Side-chain edits in a minibinder against a halobacterial STAS/SEC14 protein

The target was a STAS/SEC14 domain-containing protein from Halobacteria.

Target sequence: MYEKLDRSSGRVVGYRVRDELSEADVEAMLEDVGETIREEGSARVLVYMPTVPVPDVDALDEDVGFWLQHGDDVEKYAVVGDNRLLEWVTGLEDRVTGVDFEYFDAADLDDAWAWLREDESA

Starting binder sequence: NKEEEEEELEEEIRELIGLIYLSIMPYQGLIGRTINRTRKAVERTDSEEEKERIIERAFRRIIDIIREAIRVIGGLIIELIKAIERLAEVRSQ

In silico complex, binder last:
């Protein structure tokens, strides 16, 4: 399940995700990001995961379609979660070198929002 | 005890499944960017020879991304298999 975070504005949109994440949940989030891209020209996305969610495997089709259409339209990606996610991301960052992907501990949620808003004034 | 160990393993399995899914997302993003930038570059190019070179470079890039994804996700799958095997062992006690 997911909810859109109140600090979302302009091209910066955030979501809390937890528990099971259905195909419909993923579709709804990706449609909302797509609408932001259509309105603002790009998006910067925050995903807050207080626990690691279990997604429906059928949601992968929605992800593929979104990235094929919008792969260059998401400027920054912030994942915010607990220490287990931090350990996982440390190993992943060396391999994914996406420049625009960053992981934050839950205690640093304000820093994640600030990072997503850097250079937004363009 | 057995019940506590089972609960811990079940939680670890759930987390590993979630981490496997999450590992796919950044690689999907990199592939999508490569495809979109390649499409734009091909659209700006008049030479069929240069179009072919652009597409070939994108293909090599995508293969490299997939190889890296297999390495990262494969490691998580091995951990998942070990957790499932351990859970089965605990349950048989």
């Amino acid at each position: 399940m997911y909810e859109k975070l109140d600090r979302s504005s302009g091209r910066v949109v955030g979501y809390r995700v937890r528990d099971e994440l259905s195909e419909a949940d993923v579709e709804a989030m990706l449609e909302d990001v797509g609408e932001t891209i259509r309105e603002e020209g790009s998006a910067r996305v925050l995903v807050y995961m207080p626990t690691v969610p279990v997604p429906d495997v059928d949601a992968l089709d929605e992800d593929v379609g979104f990235w094929l259409q919008h792969g260059d339209d998401v400027e920054k990606y912030a994942v915010v979660g607990d220490n287990r996610l931090l350990e996982w991301v440390t190993g992943l960052e060396d391999r994914v070198t996406g420049v625009d992907f960053e992981y934050f501990d839950a205690a640093d949620l304000d820093d994640a929002w600030a990072w997503l808003r850097e250079d937004e004034s363009a | 005890n057995k019940e506590e160990e089972e609960e811990e393993l079940e939680e670890e399995i759930r987390e590993l499944i979630g981490l496997i899914y999450l590992s796919i997302m950044p690689y999907q993003g990199l592939i999508g960017r490569t495809i979109n930038r390649t499409r734009k570059a091909v659209e700006r190019t008049d030479s069929e020879e240069e179009k072919e070179r652009i597409i070939e470079r994108a293909f090599r890039r995508i293969i490299d991304i997939i190889r890296e994804a297999i390495r990262v996700i494969g490691g998580l799958i091995i951990e998942l298999i070990k957790a499932i095997e351990r859970l089965a062992e605990v349950r048989s006690q």

All structures and binding effects described here were predicted computationally, and none was measured.

In the first trial, the binder variant carrying Leu19Asp in helix 1 and Asp64Glu and Glu68Asn in helix 2 probably bound less strongly than the starting design, according to the model. It could not be placed reliably on the target. Binder Leu19 had rested against target Val52 and Trp88, unpromising neighbors for a carboxylate, and binder Glu68 had formed a salt bridge with target Arg95. The effects could not be separated, and the starting design remained the reference, the best design so far.

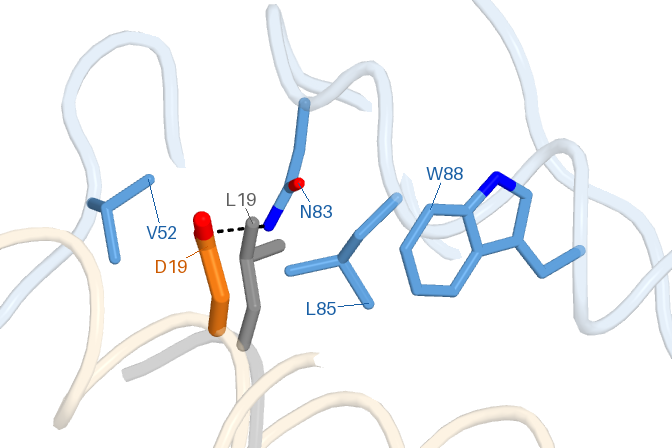
Binder Leu19Asp near target Val52 and Trp88, with the old side chain gray, the new one orange and target residues blue. Here and below, any dashes link polar atoms that lie close in one sampled model; the text counts only contacts that most of the models share.

Introduced into helix 1, Arg14Trp, Met25Ser and Arg37Ser together compromised predicted affinity. No dependable complex emerged. The original side chains had met target Val54, Tyr77 and Asp72, respectively, so lost nonpolar contact or the lost salt bridge to Asp72 may have contributed.

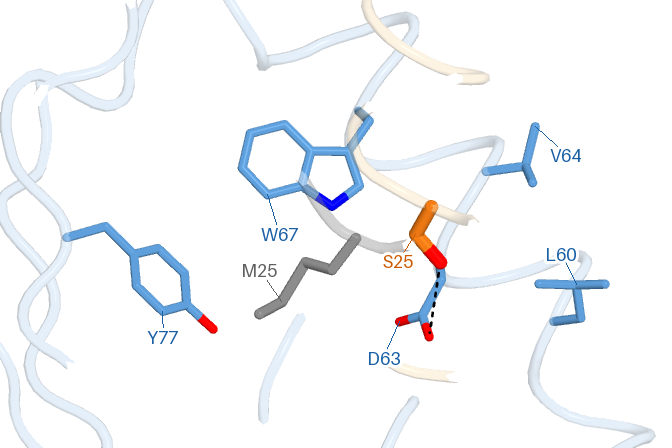
Binder Met25Ser near target Leu60, Trp67 and Tyr77.

For the Lys40Arg variant, edited in helix 1, the modelled interface bound about as well as the reference. Arginine preserved the salt bridge to target Asp72 and added one to Asp73, but either positive side chain appeared sufficient, and lysine was kept.

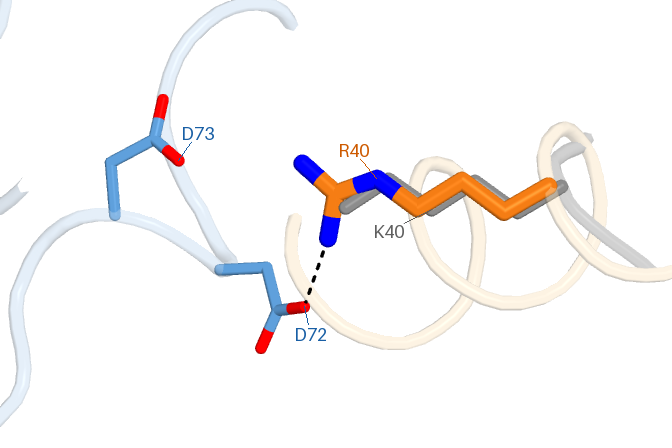
Binder Lys40Arg beside target Asp72 and Asp73.

Model output for Met25Phe, combined with Ile54Leu and Asp64Glu in helix 2, indicated improved binding. Whereas binder Met25 had touched target Tyr77, the phenyl ring lay against Pro55, Ala59, Leu60 and Asp63, a largely nonpolar target patch. Binder Glu64 gained a salt bridge to target Arg95, while position 54 made no lasting contact before or after. All three edits entered the reference.

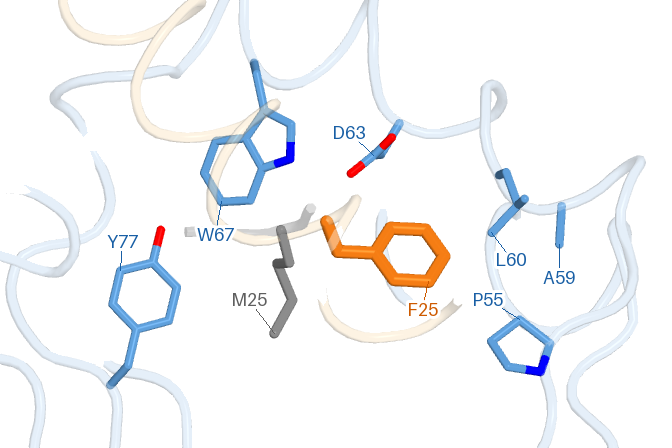
Binder Met25Phe among target Pro55, Ala59, Leu60, Asp63 and Tyr77.

The Phe25Met reversion was predicted to bind less strongly. Methionine returned to target Tyr77 and left the patch around Leu60. This trial isolated a contribution from binder Phe25, whose broad, rigid ring presumably covered that surface better than a flexible chain, and it was retained.

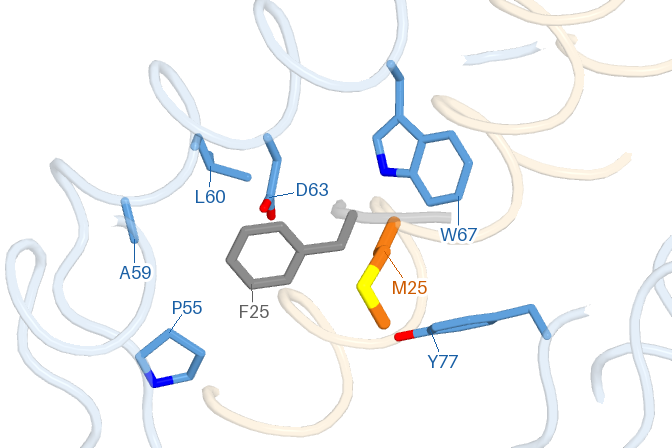
Binder Phe25Met with target Pro55, Leu60 and Tyr77.

Introduced alone, Leu19Ile lowered computed affinity and was not kept. Leucine had contacted target Val52, Arg84 and Trp88, whereas the variant had no trustworthy bound arrangement. Branching nearer the backbone may have fitted poorly in this particular design, but no contacts were available to check this.

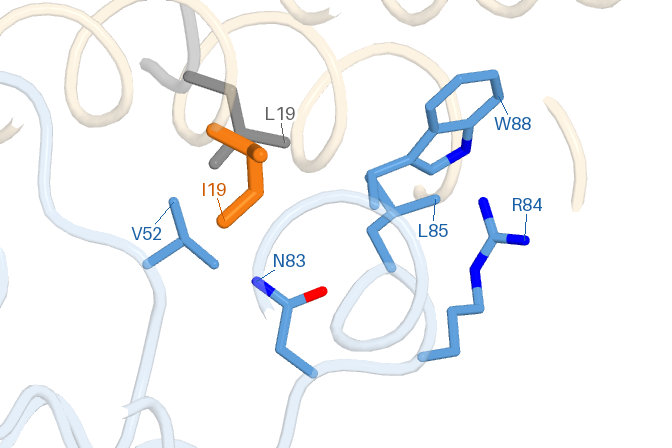
Binder Leu19Ile near target Val52, Arg84 and Trp88.

With Tyr21Phe in helix 1, the modelled interface bound better, and the variant became the reference. The ring stayed against target Pro55 and Val57 but left Val54 and Leu60, while binder Gln28 gained contact with target Leu60 and a hydrogen bond to Asp63. The benefit may have come from this local adjustment more than from removal of the hydroxyl itself.

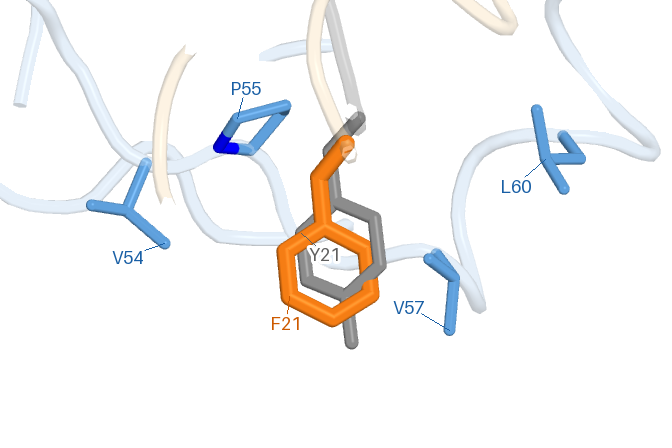
Binder Tyr21Phe beside target Val54, Pro55, Val57 and Leu60.

Model output for Arg37Glu with Arg39Glu, both in helix 1, showed severely impaired binding. The variant's placement was uncertain. In the reference, binder Arg37 had paired with target Asp72, and binder Arg39 had hydrogen-bonded to the backbone of target Leu68. Glutamate could fill neither role and was probably repelled by this acidic region.

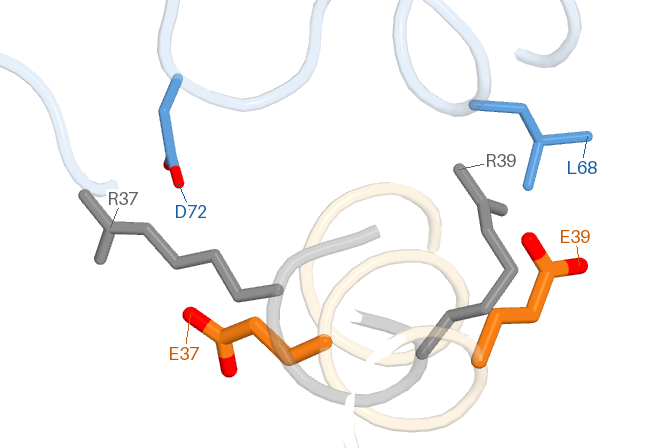
Binder Arg37Glu and Arg39Glu near target Leu68 and Asp72.

The Leu19Ile variant, now made on the Phe21 reference, was expected to bind about as strongly as that reference. Isoleucine kept target Val52 but lost Arg84 and Trp88, while binder Phe21 and Leu30 gained target Leu60 and Val96, respectively. The contacts did not clearly explain the difference from the earlier trial, and leucine stayed.

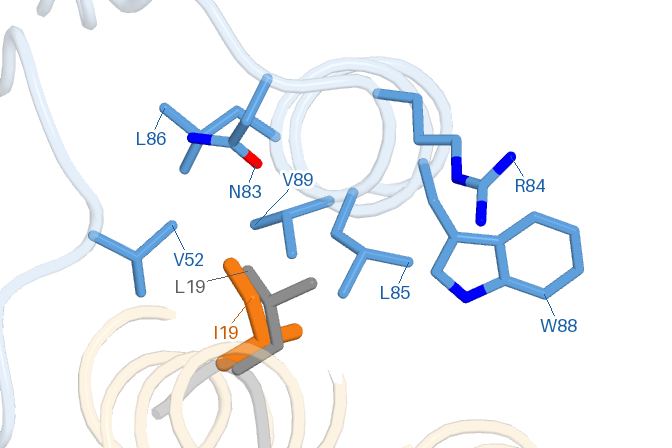
Binder Leu19Ile with target Val52, Arg84, Leu85 and Trp88.

Introduced into helix 1, Pro26Phe improved predicted affinity and was carried forward. Proline had touched target Trp88 and Leu92, and phenylalanine kept both while extending to Thr97 and Phe101. The larger ring probably filled this mostly hydrophobic region more completely, and removing a proline may also have favored the helix.

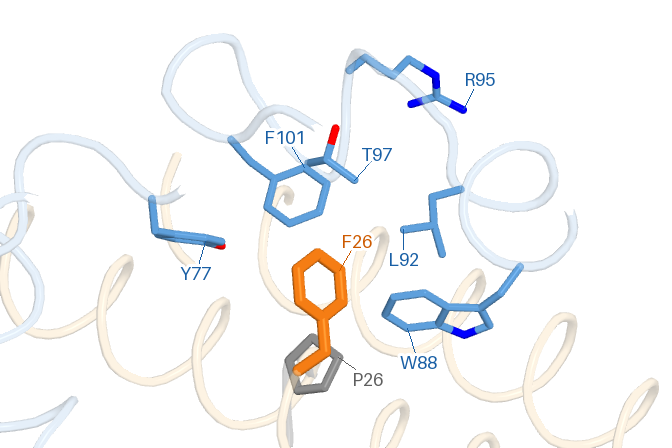
Binder Pro26Phe among target Trp88, Leu92, Thr97 and Phe101.

For the variant combining Glu15Asp in helix 1 with Glu68Asn, the computed interface bound better, and both edits joined the reference. Binder position 15 still touched target Val52. Binder Glu68 had held its negative charge near target Glu93, whereas neutral asparagine kept the hydrogen bond to that residue's backbone and added one to the backbone of Gly91. Binder Arg67 also gained a salt bridge to target Glu93. Relief of repulsion was a plausible cause, although neither edit was isolated.

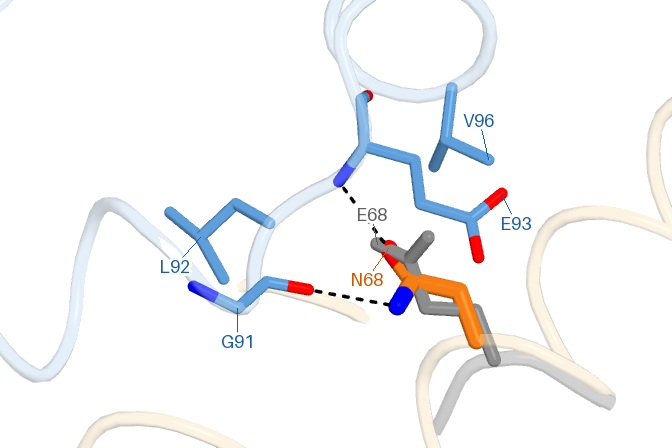
Binder Glu68Asn near target Gly91, Glu93 and Val96.

Model output for Phe21Tyr indicated essentially unaltered binding. Both rings lay against target Val54, Pro55 and Val57, suggesting that the earlier advantage of phenylalanine depended on the surrounding design. The reference kept Phe21.

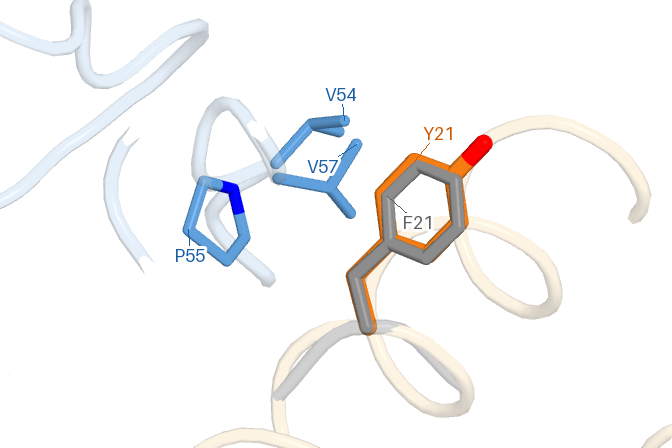
Binder Phe21Tyr beside target Val54, Pro55 and Val57.

The variant with Asp15Tyr and Asn36Arg, both in helix 1, was predicted to bind far less strongly. Binder Asn36 had hydrogen-bonded to the target backbone at Leu68, Gln69, Gly71 and Asp72, and arginine kept only the bond to Gln69. Binder Tyr15 added contacts with target Arg84 and Leu85, but binder Arg33 lost its salt bridge to target Asp100. The compact amide probably suited that stretch of backbone better, although the bulky tyrosine may also have shifted the binder.

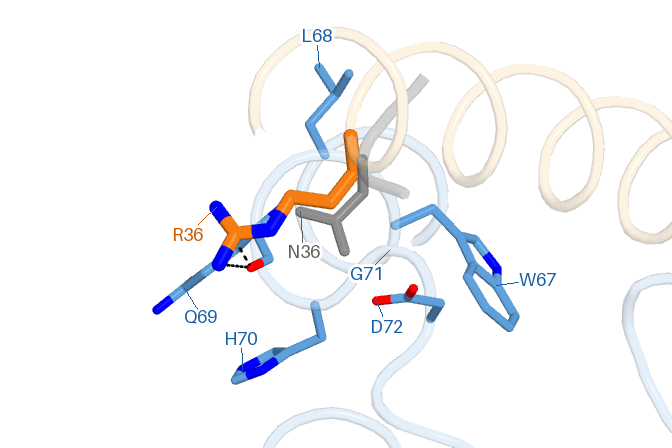
Binder Asn36Arg near target Leu68, Gln69, Gly71 and Asp72.

Introduced together into helix 1, Ile17Val, Phe26Val and Gln28Asp compromised modelled affinity. Either residue at binder position 17 only grazed target Val54. Binder Val26 retained target Trp88 but no longer reached Leu92, Thr97 or Phe101. Binder Asp28 lost the glutamine's hydrogen bond to the backbone of target Leu60 and brought a negative charge close to Asp63. Either of these last two edits could have explained the decline.

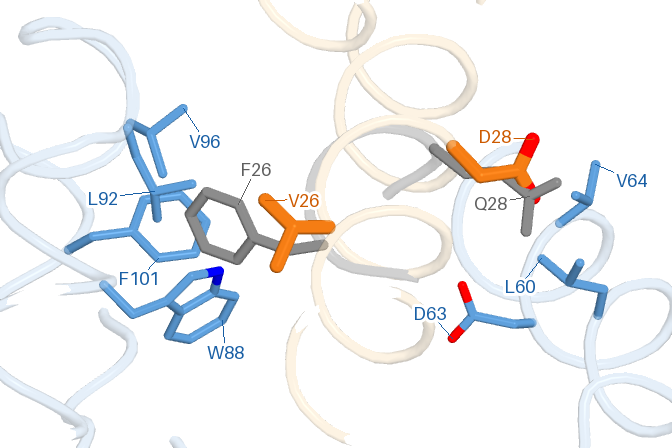
Binder Phe26Val and Gln28Asp with target Leu60, Asp63, Trp88 and Phe101.

For Leu19Ile paired with Phe26Val, the predicted interface bound worse. Binder Ile19 kept target Val52 and Trp88 and added Arg84, whereas binder Val26 touched only target Trp88 and Val96. Binder Arg61 also lost its hydrogen bonds to the target backbone at Arg95 and Val96. Loss of the ring was again a likely cost, though Leu19Ile could not be excluded.

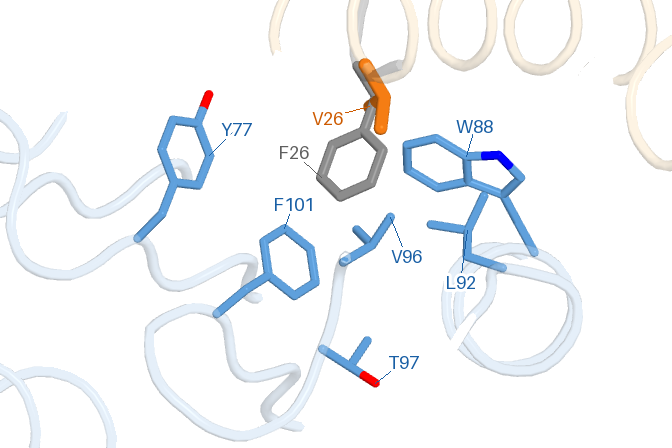
Binder Phe26Val among target Trp88, Leu92, Val96 and Phe101.

Model output for Asn68Asp showed impaired binding. Aspartate lost the hydrogen bond to the backbone of target Gly91 and put a negative charge beside target Glu93, whose salt bridges to binder Arg67 and Arg71 disappeared. Because the two side chains are nearly identical in size, the result pointed to charge and hydrogen-bond donation as the reasons to keep asparagine.

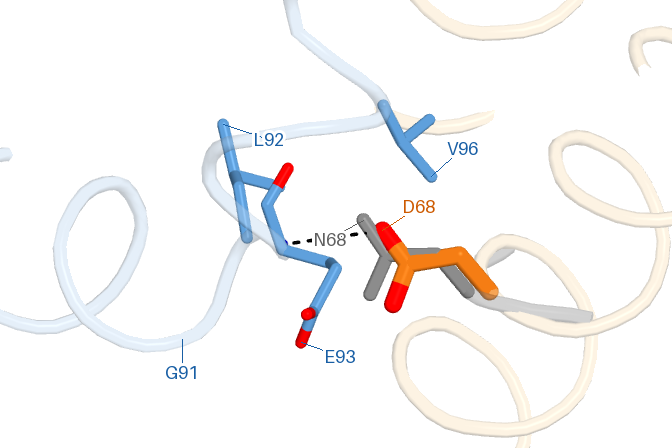
Binder Asn68Asp near target Gly91, Glu93 and Val96.

The variant carrying Leu16Tyr, Leu22Val and Gly32Tyr in helix 1 was expected to bind less strongly. Binder Tyr16 turned a glancing contact with target Arg84 into a hydrogen bond, and binder Val22 exchanged target Met49 for Pro55 while keeping Trp88. Binder Tyr32 pressed against target Val64 and Leu68, where glycine had only brushed the surface. Its bulk may have displaced nearby binder Asn36, which lost hydrogen bonds to target Gln69 and Gly71, but the edits were not tested separately.

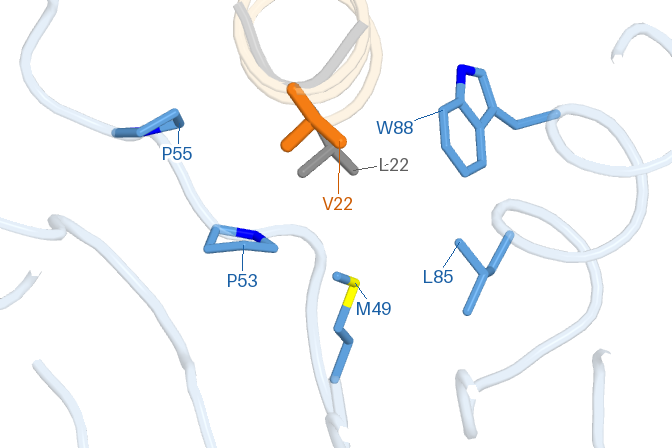
Binder Leu22Val with target Met49, Pro55 and Trp88.

Introduced into the binder, Phe25Arg and Asn68Ser greatly reduced predicted affinity. Binder Arg25 formed a salt bridge with target Asp63 but gave up Pro55, Asp56, Val57 and Ala59. Binder Ser68 kept target Val96 but lost the backbone hydrogen bonds to Gly91 and Glu93. The new charge pair apparently could not offset these combined losses.

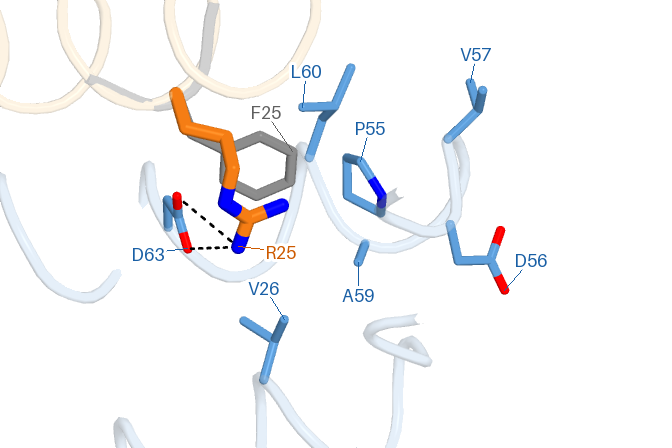
Binder Phe25Arg among target Pro55, Val57, Leu60 and Asp63.

The best design overall carried Glu15Asp, Tyr21Phe, Met25Phe, Pro26Phe, Ile54Leu, Asp64Glu and Glu68Asn. It was predicted to bind far better than the starting design, and its interface was modelled with confidence.

Final binder sequence: NKEEEEEELEEEIRDLIGLIFLSIFFYQGLIGRTINRTRKAVERTDSEEEKERLIERAFRRIIEIIRNAIRVIGGLIIELIKAIERLAEVRSQ

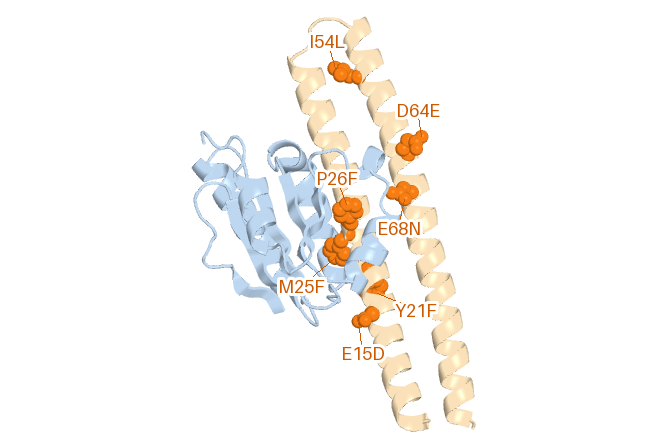
The final complex, with the target pale blue, the binder pale orange and side chains that differ from the start as orange spheres.

Overall, the predictions favored large aromatic side chains at the center of binder helix 1, with Phe25 against target Pro55, Ala59 and Leu60, and Phe26 against target Trp88, Leu92 and Phe101. Single edits supported both. Beside them, binder position 21 accepted either ring tested, with phenylalanine at least as good as tyrosine, and leucine was the safer choice at position 19.

Around this core, the predictions favored positive side chains at binder positions 37 and 40, facing target Asp72, Asp73 and Asp100, and neutral amides able to bond to the target backbone at binder positions 28, 36 and 68. Of these preferences, only that for Asn68 was isolated by a single edit. Designs fared worse in the model when they placed acids near target Asp63, Asp72 or Glu93, put small or charged residues into the hydrophobic core, or added bulk at binder positions 32 and 36, although much of that evidence came from combined edits.